# Designing a minibinder against a phage tail assembly chaperone

The target was a phage tail assembly chaperone.

Target sequence: MATKFTLQPKPTFKANVTIPRAGDEDGVLTFTFNHKPLKELADLEKLEGKTATDFLLEIIAGWALPDKFNADNLAELIENYPAAMKAITETYYRELLGQREKN

Starting minibinder: MSEQERRRARAKEAFERNEVQFVKLKQLYQAATDPGTKREIAAAIERVVRSYARNLREVREGNLVGPEKVGRYRAQYEEARDFLEEIRRE

This is the structural model for those sequences.
């Protein structure tokens, strides 16, 4: 059943993130993202002392890997697949701004 | 932690922060229709490109990381710089 349009969005949404991998084909990892208002996202990005990984921890509620989603494993993903940072962030904003399949 | 290790950690964080900012600003630029808004976003992108250049210089001059990582950082800088040049031509 299609979700009725409401002023308050669902708290999360799922999206597939395509992550380029060195020496291998692109990997696809499904993330569950927290739907955050743009003002809240802008405030998170301004906070002194917060890392880029801290930002990702705020916008991600989970992932489809068998490994637990937590700060250590997210940091490991980024360390092992450096392209993941950009891929995750791009997918999040593309979905949030509604730029999918609309040129 | 040594001074070299501290400099390396700050550089890593700076590049990660710049990457998140650039991705956000690029998406906002592509979604914007108002010319004034586009100019404001382009100015913000320019500041990110300058930050990339500064941090790339710090990493290179300080020998903070190996050539593979310098290459990755340079690619991030070049991507942002190239996009800025593209939108300046419109």
């Amino acid at each position: 059943m299609a979700t009725k349009f409401t002023l308050q969005p669902k708290p999360t949404f799922k999206a597939n993130v395509t992550i380029p991998r060195a020496g291998d084909e692109d990997g696809v990892l499904t993330f569950t993202f927290n739907h955050k208002p743009l003002k809240e996202l802008a405030d998170l990005e301004k906070l002194e002392g917060k890392t880029a990984t801290d930002f990702l921890l705020e916008i991600i509620a989970g992932w489809a890997l068998p490994d637990k989603f937590n700060a250590d494993n997210l940091a490991e993903l980024i360390e092992n697949y450096p392209a993941a940072m950009k891929a995750i962030t791009e997918t999040y904003y593309r979905e949030l701004l509604g730029q999918r399949e609309k040129n | 932690m040594s001074e070299q290790e501290r400099r390396r950690a700050r550089a890593k964080e700076a590049f990660e922060r710049n990457e998140v900012q650039f991705v956000k600003l690029k998406q906002l630029y592509q979604a914007a229709t108002d010319p004034g808004t586009k100019r404001e976003i382009a100015a913000a992108i320019e500041r990110v490109v300058r930050s990339y250049a500064r941090n790339l210089r710090e990493v290179r001059e300080g020998n903070l990381v190996g050539p593979e990582k310098v290459g990755r950082y340079r690619a991030q800088y070049e991507e942002a710089r190239d996009f800025l040049e593209e939108i300046r031509r419109e």

All structures and binding effects described here were computed by a prediction model, not measured in a laboratory.

## 1. E13→V

We began in the binder's first helix, where E13 rested against target T51 and hydrogen-bonded to the backbone of A52. With valine there, the design ranked about level with the parent, meaning the best design so far, and was not kept. Valine lost the hydrogen bond but still touched T51, suggesting that the bond was dispensable here.

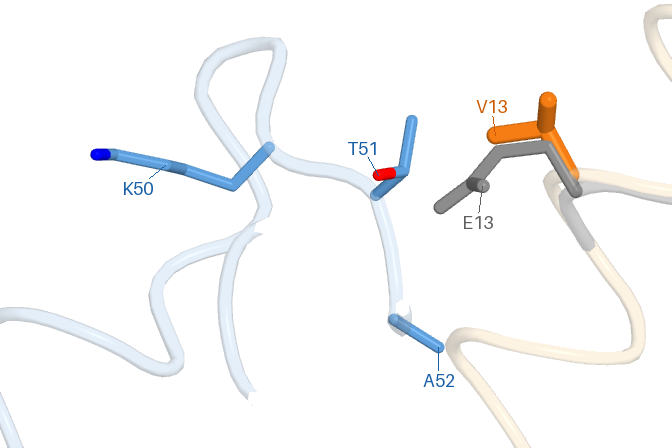
E13→V beside target K50, T51 and A52, with the old side chain gray, the new one orange and target residues blue. Only one of the repeated predictions is pictured each time, with dashes for its possible hydrogen bonds; the text goes by what most predictions agree on, which may be fewer bonds.

## 2. E19→P

Further along that helix, E19 lay against target K86. Proline was predicted to impair binding, and the model could not place the binder with confidence. Lacking a backbone amide hydrogen, proline may have disrupted the helix.

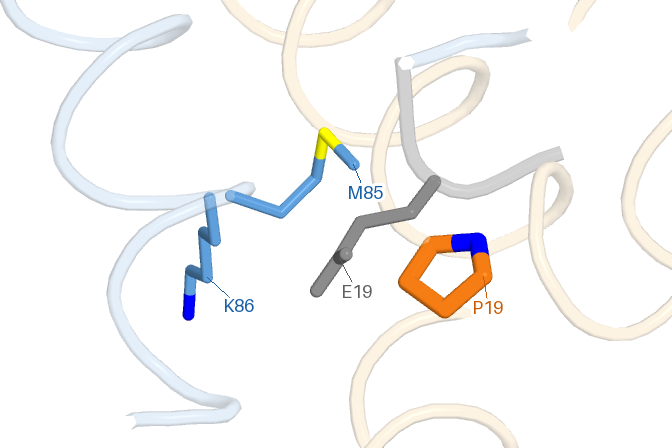
E19→P, laid onto the parent's pose, near target M85 and K86.

## 3. V20→S

Binder V20 sat among target F55, M85 and T89. The serine design ranked worse, again without a reliable pose. A small, polar side chain probably suited this largely hydrophobic patch poorly.

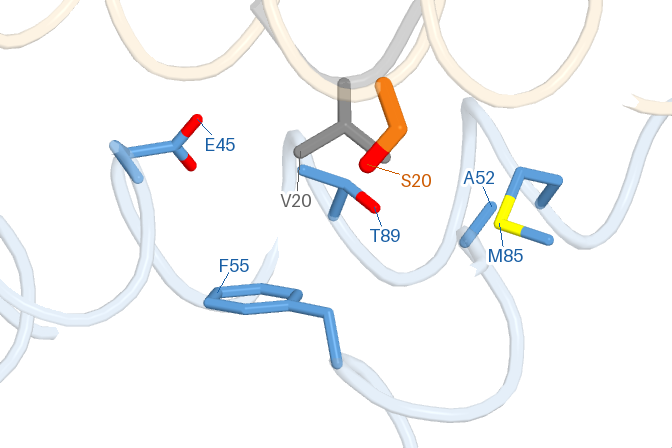
V20→S with target F55, M85 and T89.

## 4. R72→F

Over in the binder's third helix, R72 only grazed target P82. Phenylalanine was predicted to improve binding, and this design became the parent. The ring settled against P82 and A83, a nonpolar surface that likely favored it over a charged side chain.

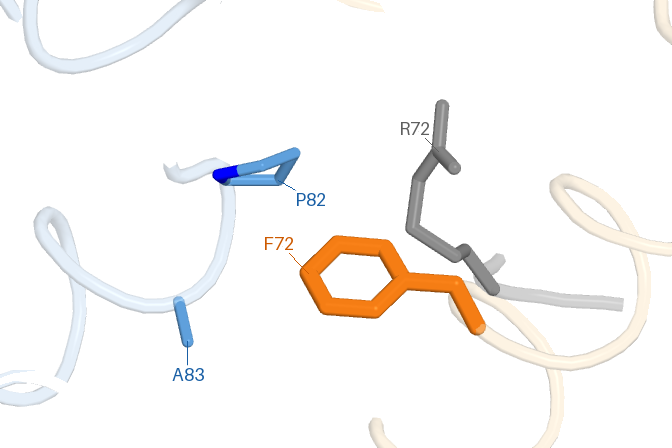
R72→F next to target P82 and A83.

## 5. R17→Q/E19→L

Back in the first helix, R17 hydrogen-bonded to the backbone of target K50, while E19 lay against M85 and K86. The double change ranked better and was carried forward.

Q17 kept the backbone bond and also touched A52, while L19 offered M85 and K86 a hydrophobic partner. Elsewhere, binder K69 formed a salt bridge with target E79, and binder Q76 a hydrogen bond with target K86, although binder Q27 lost its bonds to the target backbone. This comparison could not divide the credit between the changes.

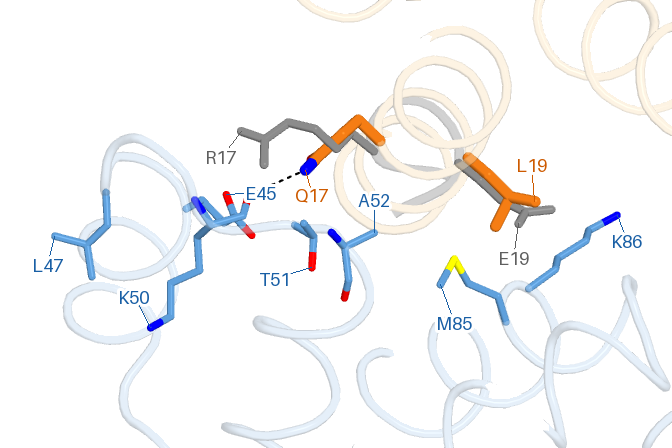
R17→Q/E19→L with target K50, A52, M85 and K86.

## 6. Q27→V

In the new parent, Q27 leaned on target Y93 and R94. Predicted binding improved with valine, so we kept it. The same partners now met a compact, nonpolar side chain, plausibly a better fit. Binder Q30 gained a hydrogen bond to target R94 and binder A31 reached target Q99, though the binder's K26 also came near the like-charged R94.

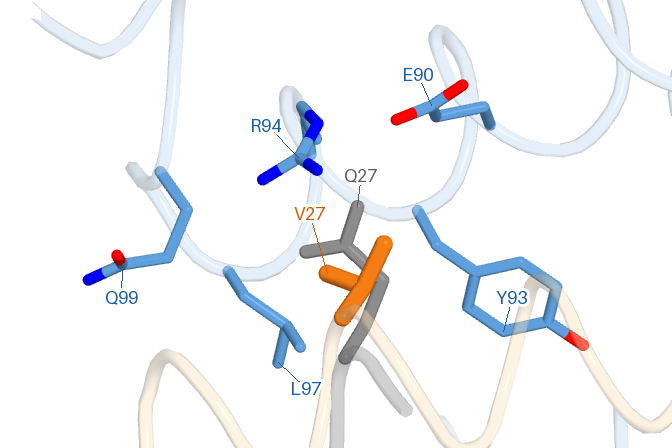
Q27→V beside target Y93 and R94.

## 7. K24→H

Binder K24 lay along target Y93 and formed a salt bridge with E45. The histidine design ranked far worse. It touched L41, E45 and Y93 and hydrogen-bonded to Y93, but the salt bridge vanished, as did the binder's nearby contacts with R94. Shorter and mostly neutral, histidine probably could not replace lysine's charge.

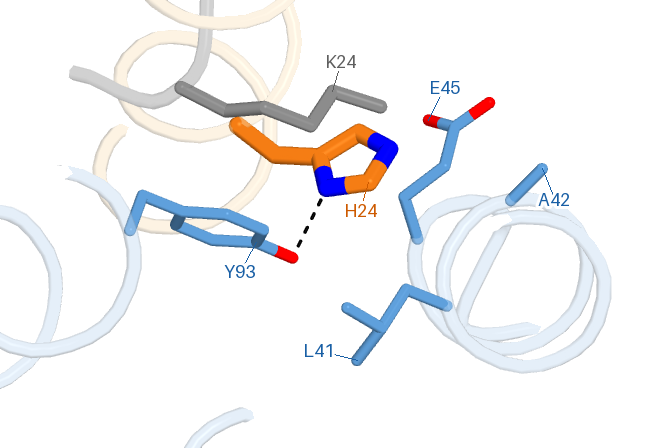
K24→H among target L41, E45 and Y93.

## 8. E16→Y

Binder E16 touched target M85. Tyrosine left predicted binding essentially unchanged, and the parent stayed. The ring reached I78 as well as M85, but that extra contact brought no evident benefit.

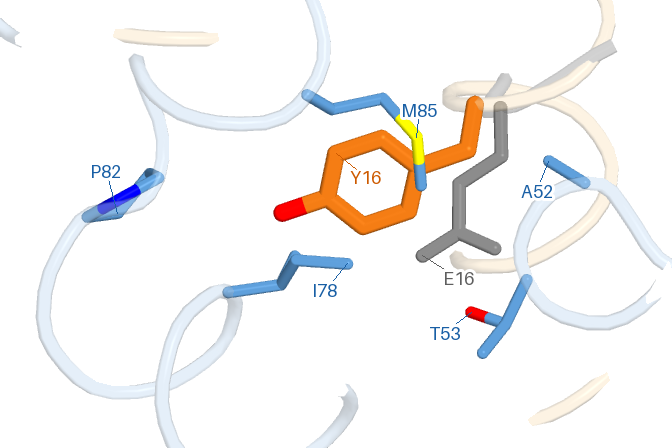
E16→Y near target I78 and M85.

## 9. Q17→D/Q30→R

Both binder glutamines made hydrogen bonds, Q17 to the backbone of target K50 and Q30 to R94. Together, the changes were predicted to impair binding. D17 merely brushed T51 and A52, and R30 put a positive charge beside R94. Binder E13 also lost its bond to A52. Lost hydrogen bonds, charge repulsion or both could have been responsible.

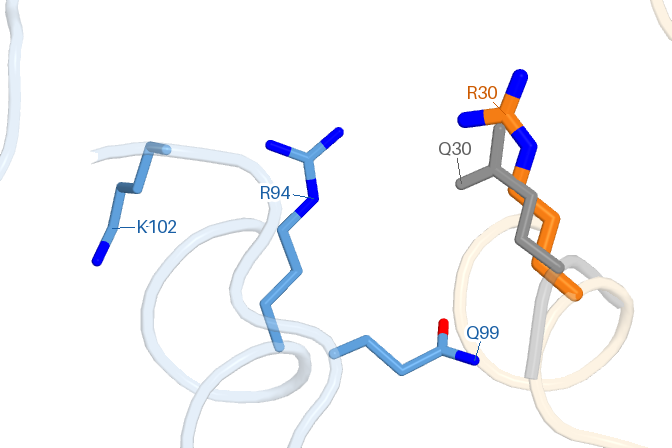
The Q30→R change near target R94, Q99 and K102.

## 10. L19→M/K24→P

In the parent, L19 covered target M85 and K86, and K24 engaged E45 and Y93. This design ranked worse. M19 retained only M85, while P24 touched E45, T89 and Y93 without a salt bridge. Binder K69 also lost its pairing with target E79. The missing lysine and a proline within the helix were plausible causes, but methionine's share remained unknown.

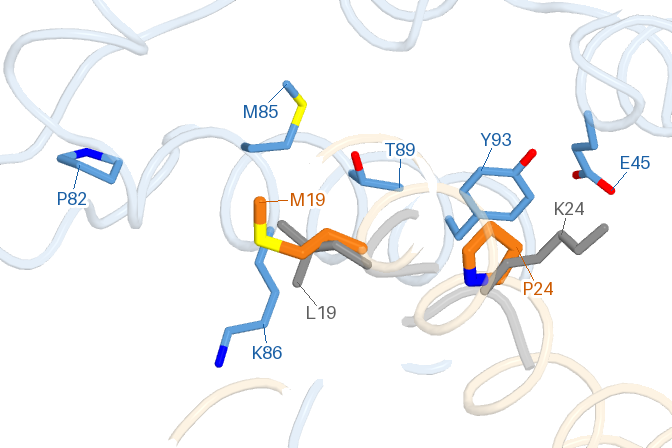
L19→M/K24→P with target E45, M85, K86, T89 and Y93.

## 11. K26→Q

Binder K26 sat close to target R94, positive beside positive. The glutamine design ranked about the same and was set aside. Q26 made no lasting contact with the target, so any repulsion it relieved was probably small.

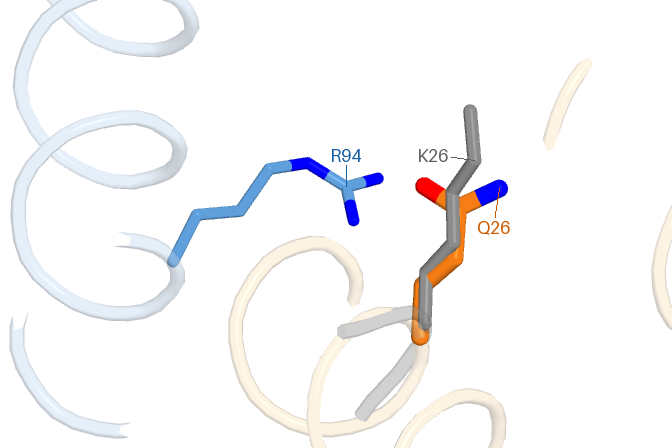
K26→Q near target R94.

## 12. E13→Q

We returned to E13, still against target T51 and bonded to the backbone of A52. Glutamine was predicted to impair binding severely. It lost both partners and touched G49 instead, while binder E16 moved onto A52 and V20 left M85. Despite its similar size, glutamine apparently failed to hold this part of the helix in place.

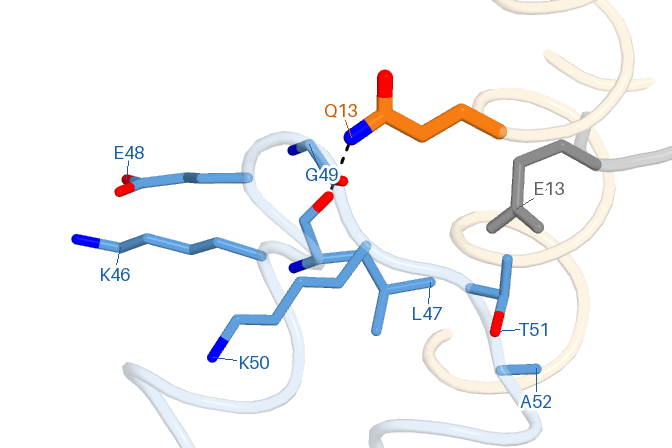
E13→Q beside target G49, T51 and A52.

## 13. E13→A

Next, alanine replaced that same glutamate at target T51 and A52. This design ranked far worse than the parent. A13 had no stable target contact, and binder E16 and V20 shifted as they had with glutamine. Since valine had kept T51 and been tolerated, albeit in an earlier parent, that contact may have mattered more than the charge or the hydrogen bond.

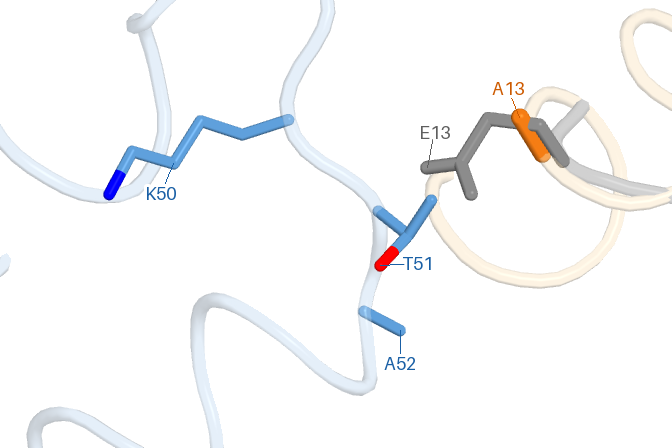
E13→A near target K50, T51 and A52.

## 14. V23→T

Binder V23 touched target K86, T89 and E90. Threonine was predicted to improve binding and joined the parent. It kept T89 and E90 but let go of K86, and binder K26 no longer sat near target R94. A hydroxyl on a valine-sized side chain may have suited these polar neighbors, but no new hydrogen bond appeared, and the contacts did not clearly explain the gain.

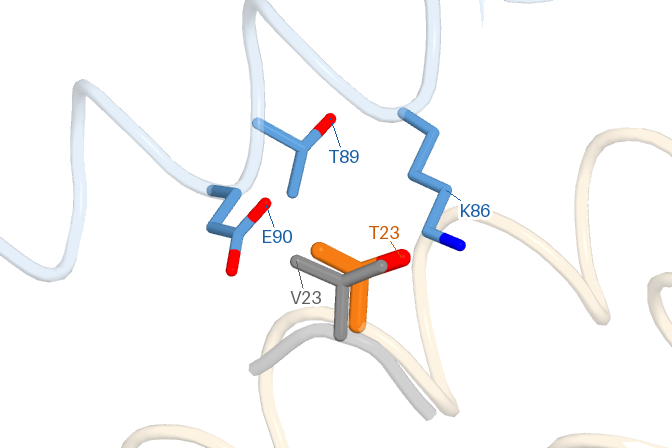
V23→T with target K86, T89 and E90.

## 15. L19→E

This change restored the starting glutamate where L19 lay against target M85 and K86. The design ranked worse. E19 touched both residues, yet binder Q21 lost its bond to target E45, binder K69 its bridge to target E79, and binder F72 its contact with target A83. This supported a contribution from leucine itself in design 5, probably through hydrophobic contact with M85 and the stem of K86.

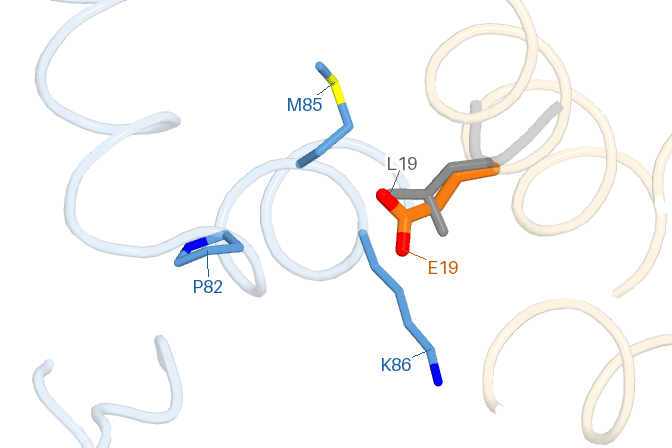
L19→E beside target P82, M85 and K86.

## 16. V27→Y

Binder V27 nestled against target Y93 and R94. With tyrosine, predicted binding fell sharply. The ring added E90 and Q99, and binder K26 formed a salt bridge with target E90. However, binder A31 lost Q99, and the binder's own E79 came near the like-charged E90. The bulky ring may have forced a less favorable fit.

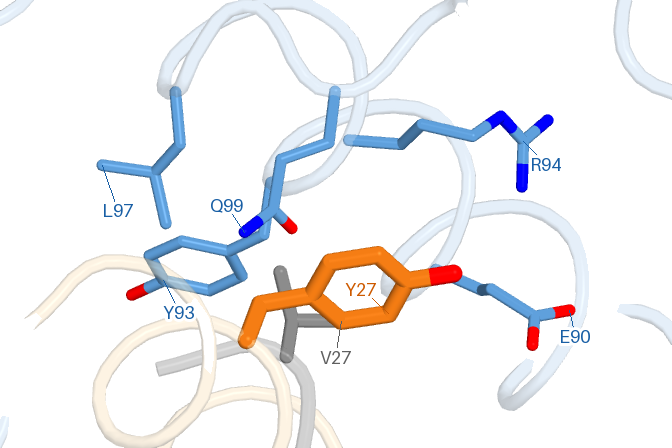
V27→Y among target E90, Y93, R94 and Q99.

## 17. Q30→E

By now, binder Q30 made only glancing contact with target R94. Glutamate made no real difference to the ranking and was not adopted. It did form a salt bridge with R94, but at the edge of the interface, competition from water may have left little to gain.

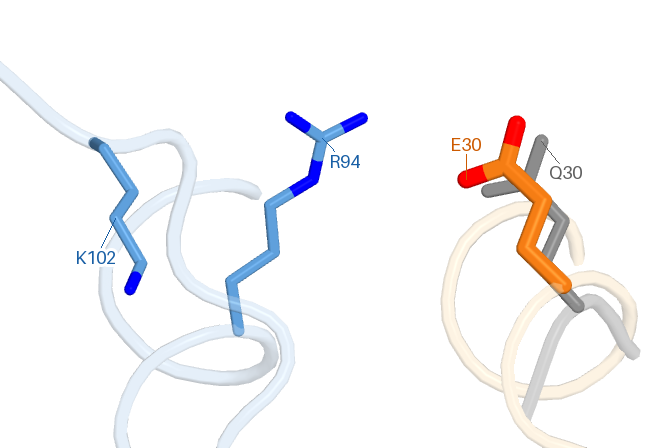
Q30→E near target R94 and K102.

## 18. K24→E

Here the charge was reversed at binder K24, the partner of target E45 and Y93. The design ranked far worse. E24 still touched Y93 but faced E45 with a like charge, and binder Q21 lost its bond to E45. Every replacement at position 24 had broken the salt bridge, pointing to a need for positive charge there.

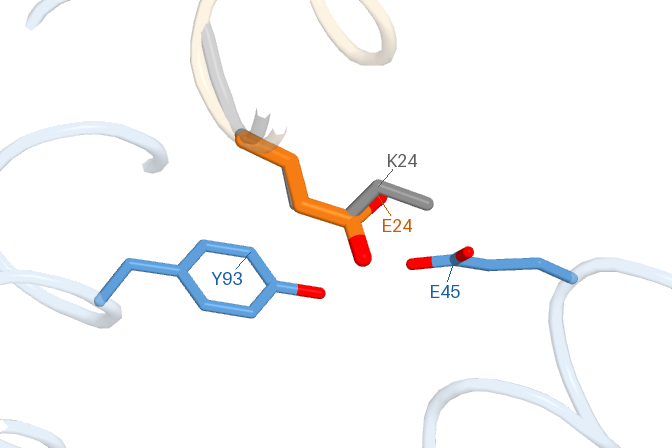
K24→E beside target E45 and Y93.

## What the predictions favored

The best was design 14, carrying R17→Q/E19→L/V23→T/Q27→V/R72→F. It ranked far better than the starting design, and its interface was predicted with confidence.

Final minibinder: MSEQERRRARAKEAFEQNLVQFTKLKVLYQAATDPGTKREIAAAIERVVRSYARNLREVREGNLVGPEKVGFYRAQYEEARDFLEEIRRE

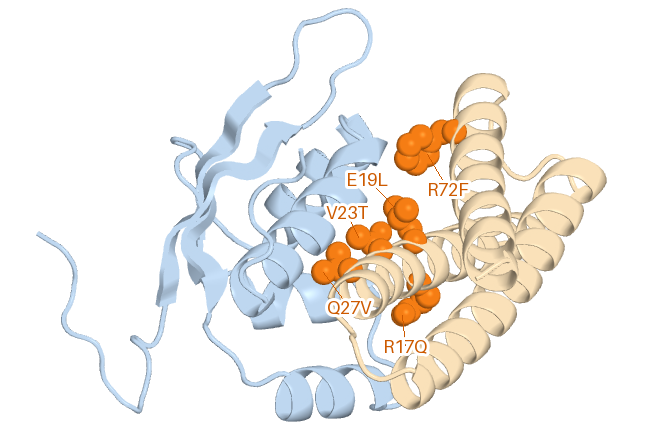
The final complex, with the target pale blue, the binder pale orange and the changed side chains as orange spheres.

The binder's first helix carried most of the modelled interface. The predictions favored hydrophobic side chains at its center, with V20 against target F55 and M85 and L19 against M85 and K86. They also favored compact residues further along: T23 at target T89 and E90, and V27 at Y93 and R94.

Around that core, the model preferred lysine at 24 to pair with target E45, and a residue at 13 that stayed against target T51, as glutamate did. Q17 supplied a hydrogen bond to the target's K50 backbone, though its contribution was never isolated. From the third helix, the predictions favored a nonpolar ring at 72 over target P82 and A83.

The changes to avoid, by these predictions, were proline within the first helix, glutamine or alanine at 13, a return to glutamate at 19, serine at 20, loss of the positive charge at 24 and a bulky ring at 27. Single changes at 16, 26 and 30 made little difference, even when they added a contact or a salt bridge.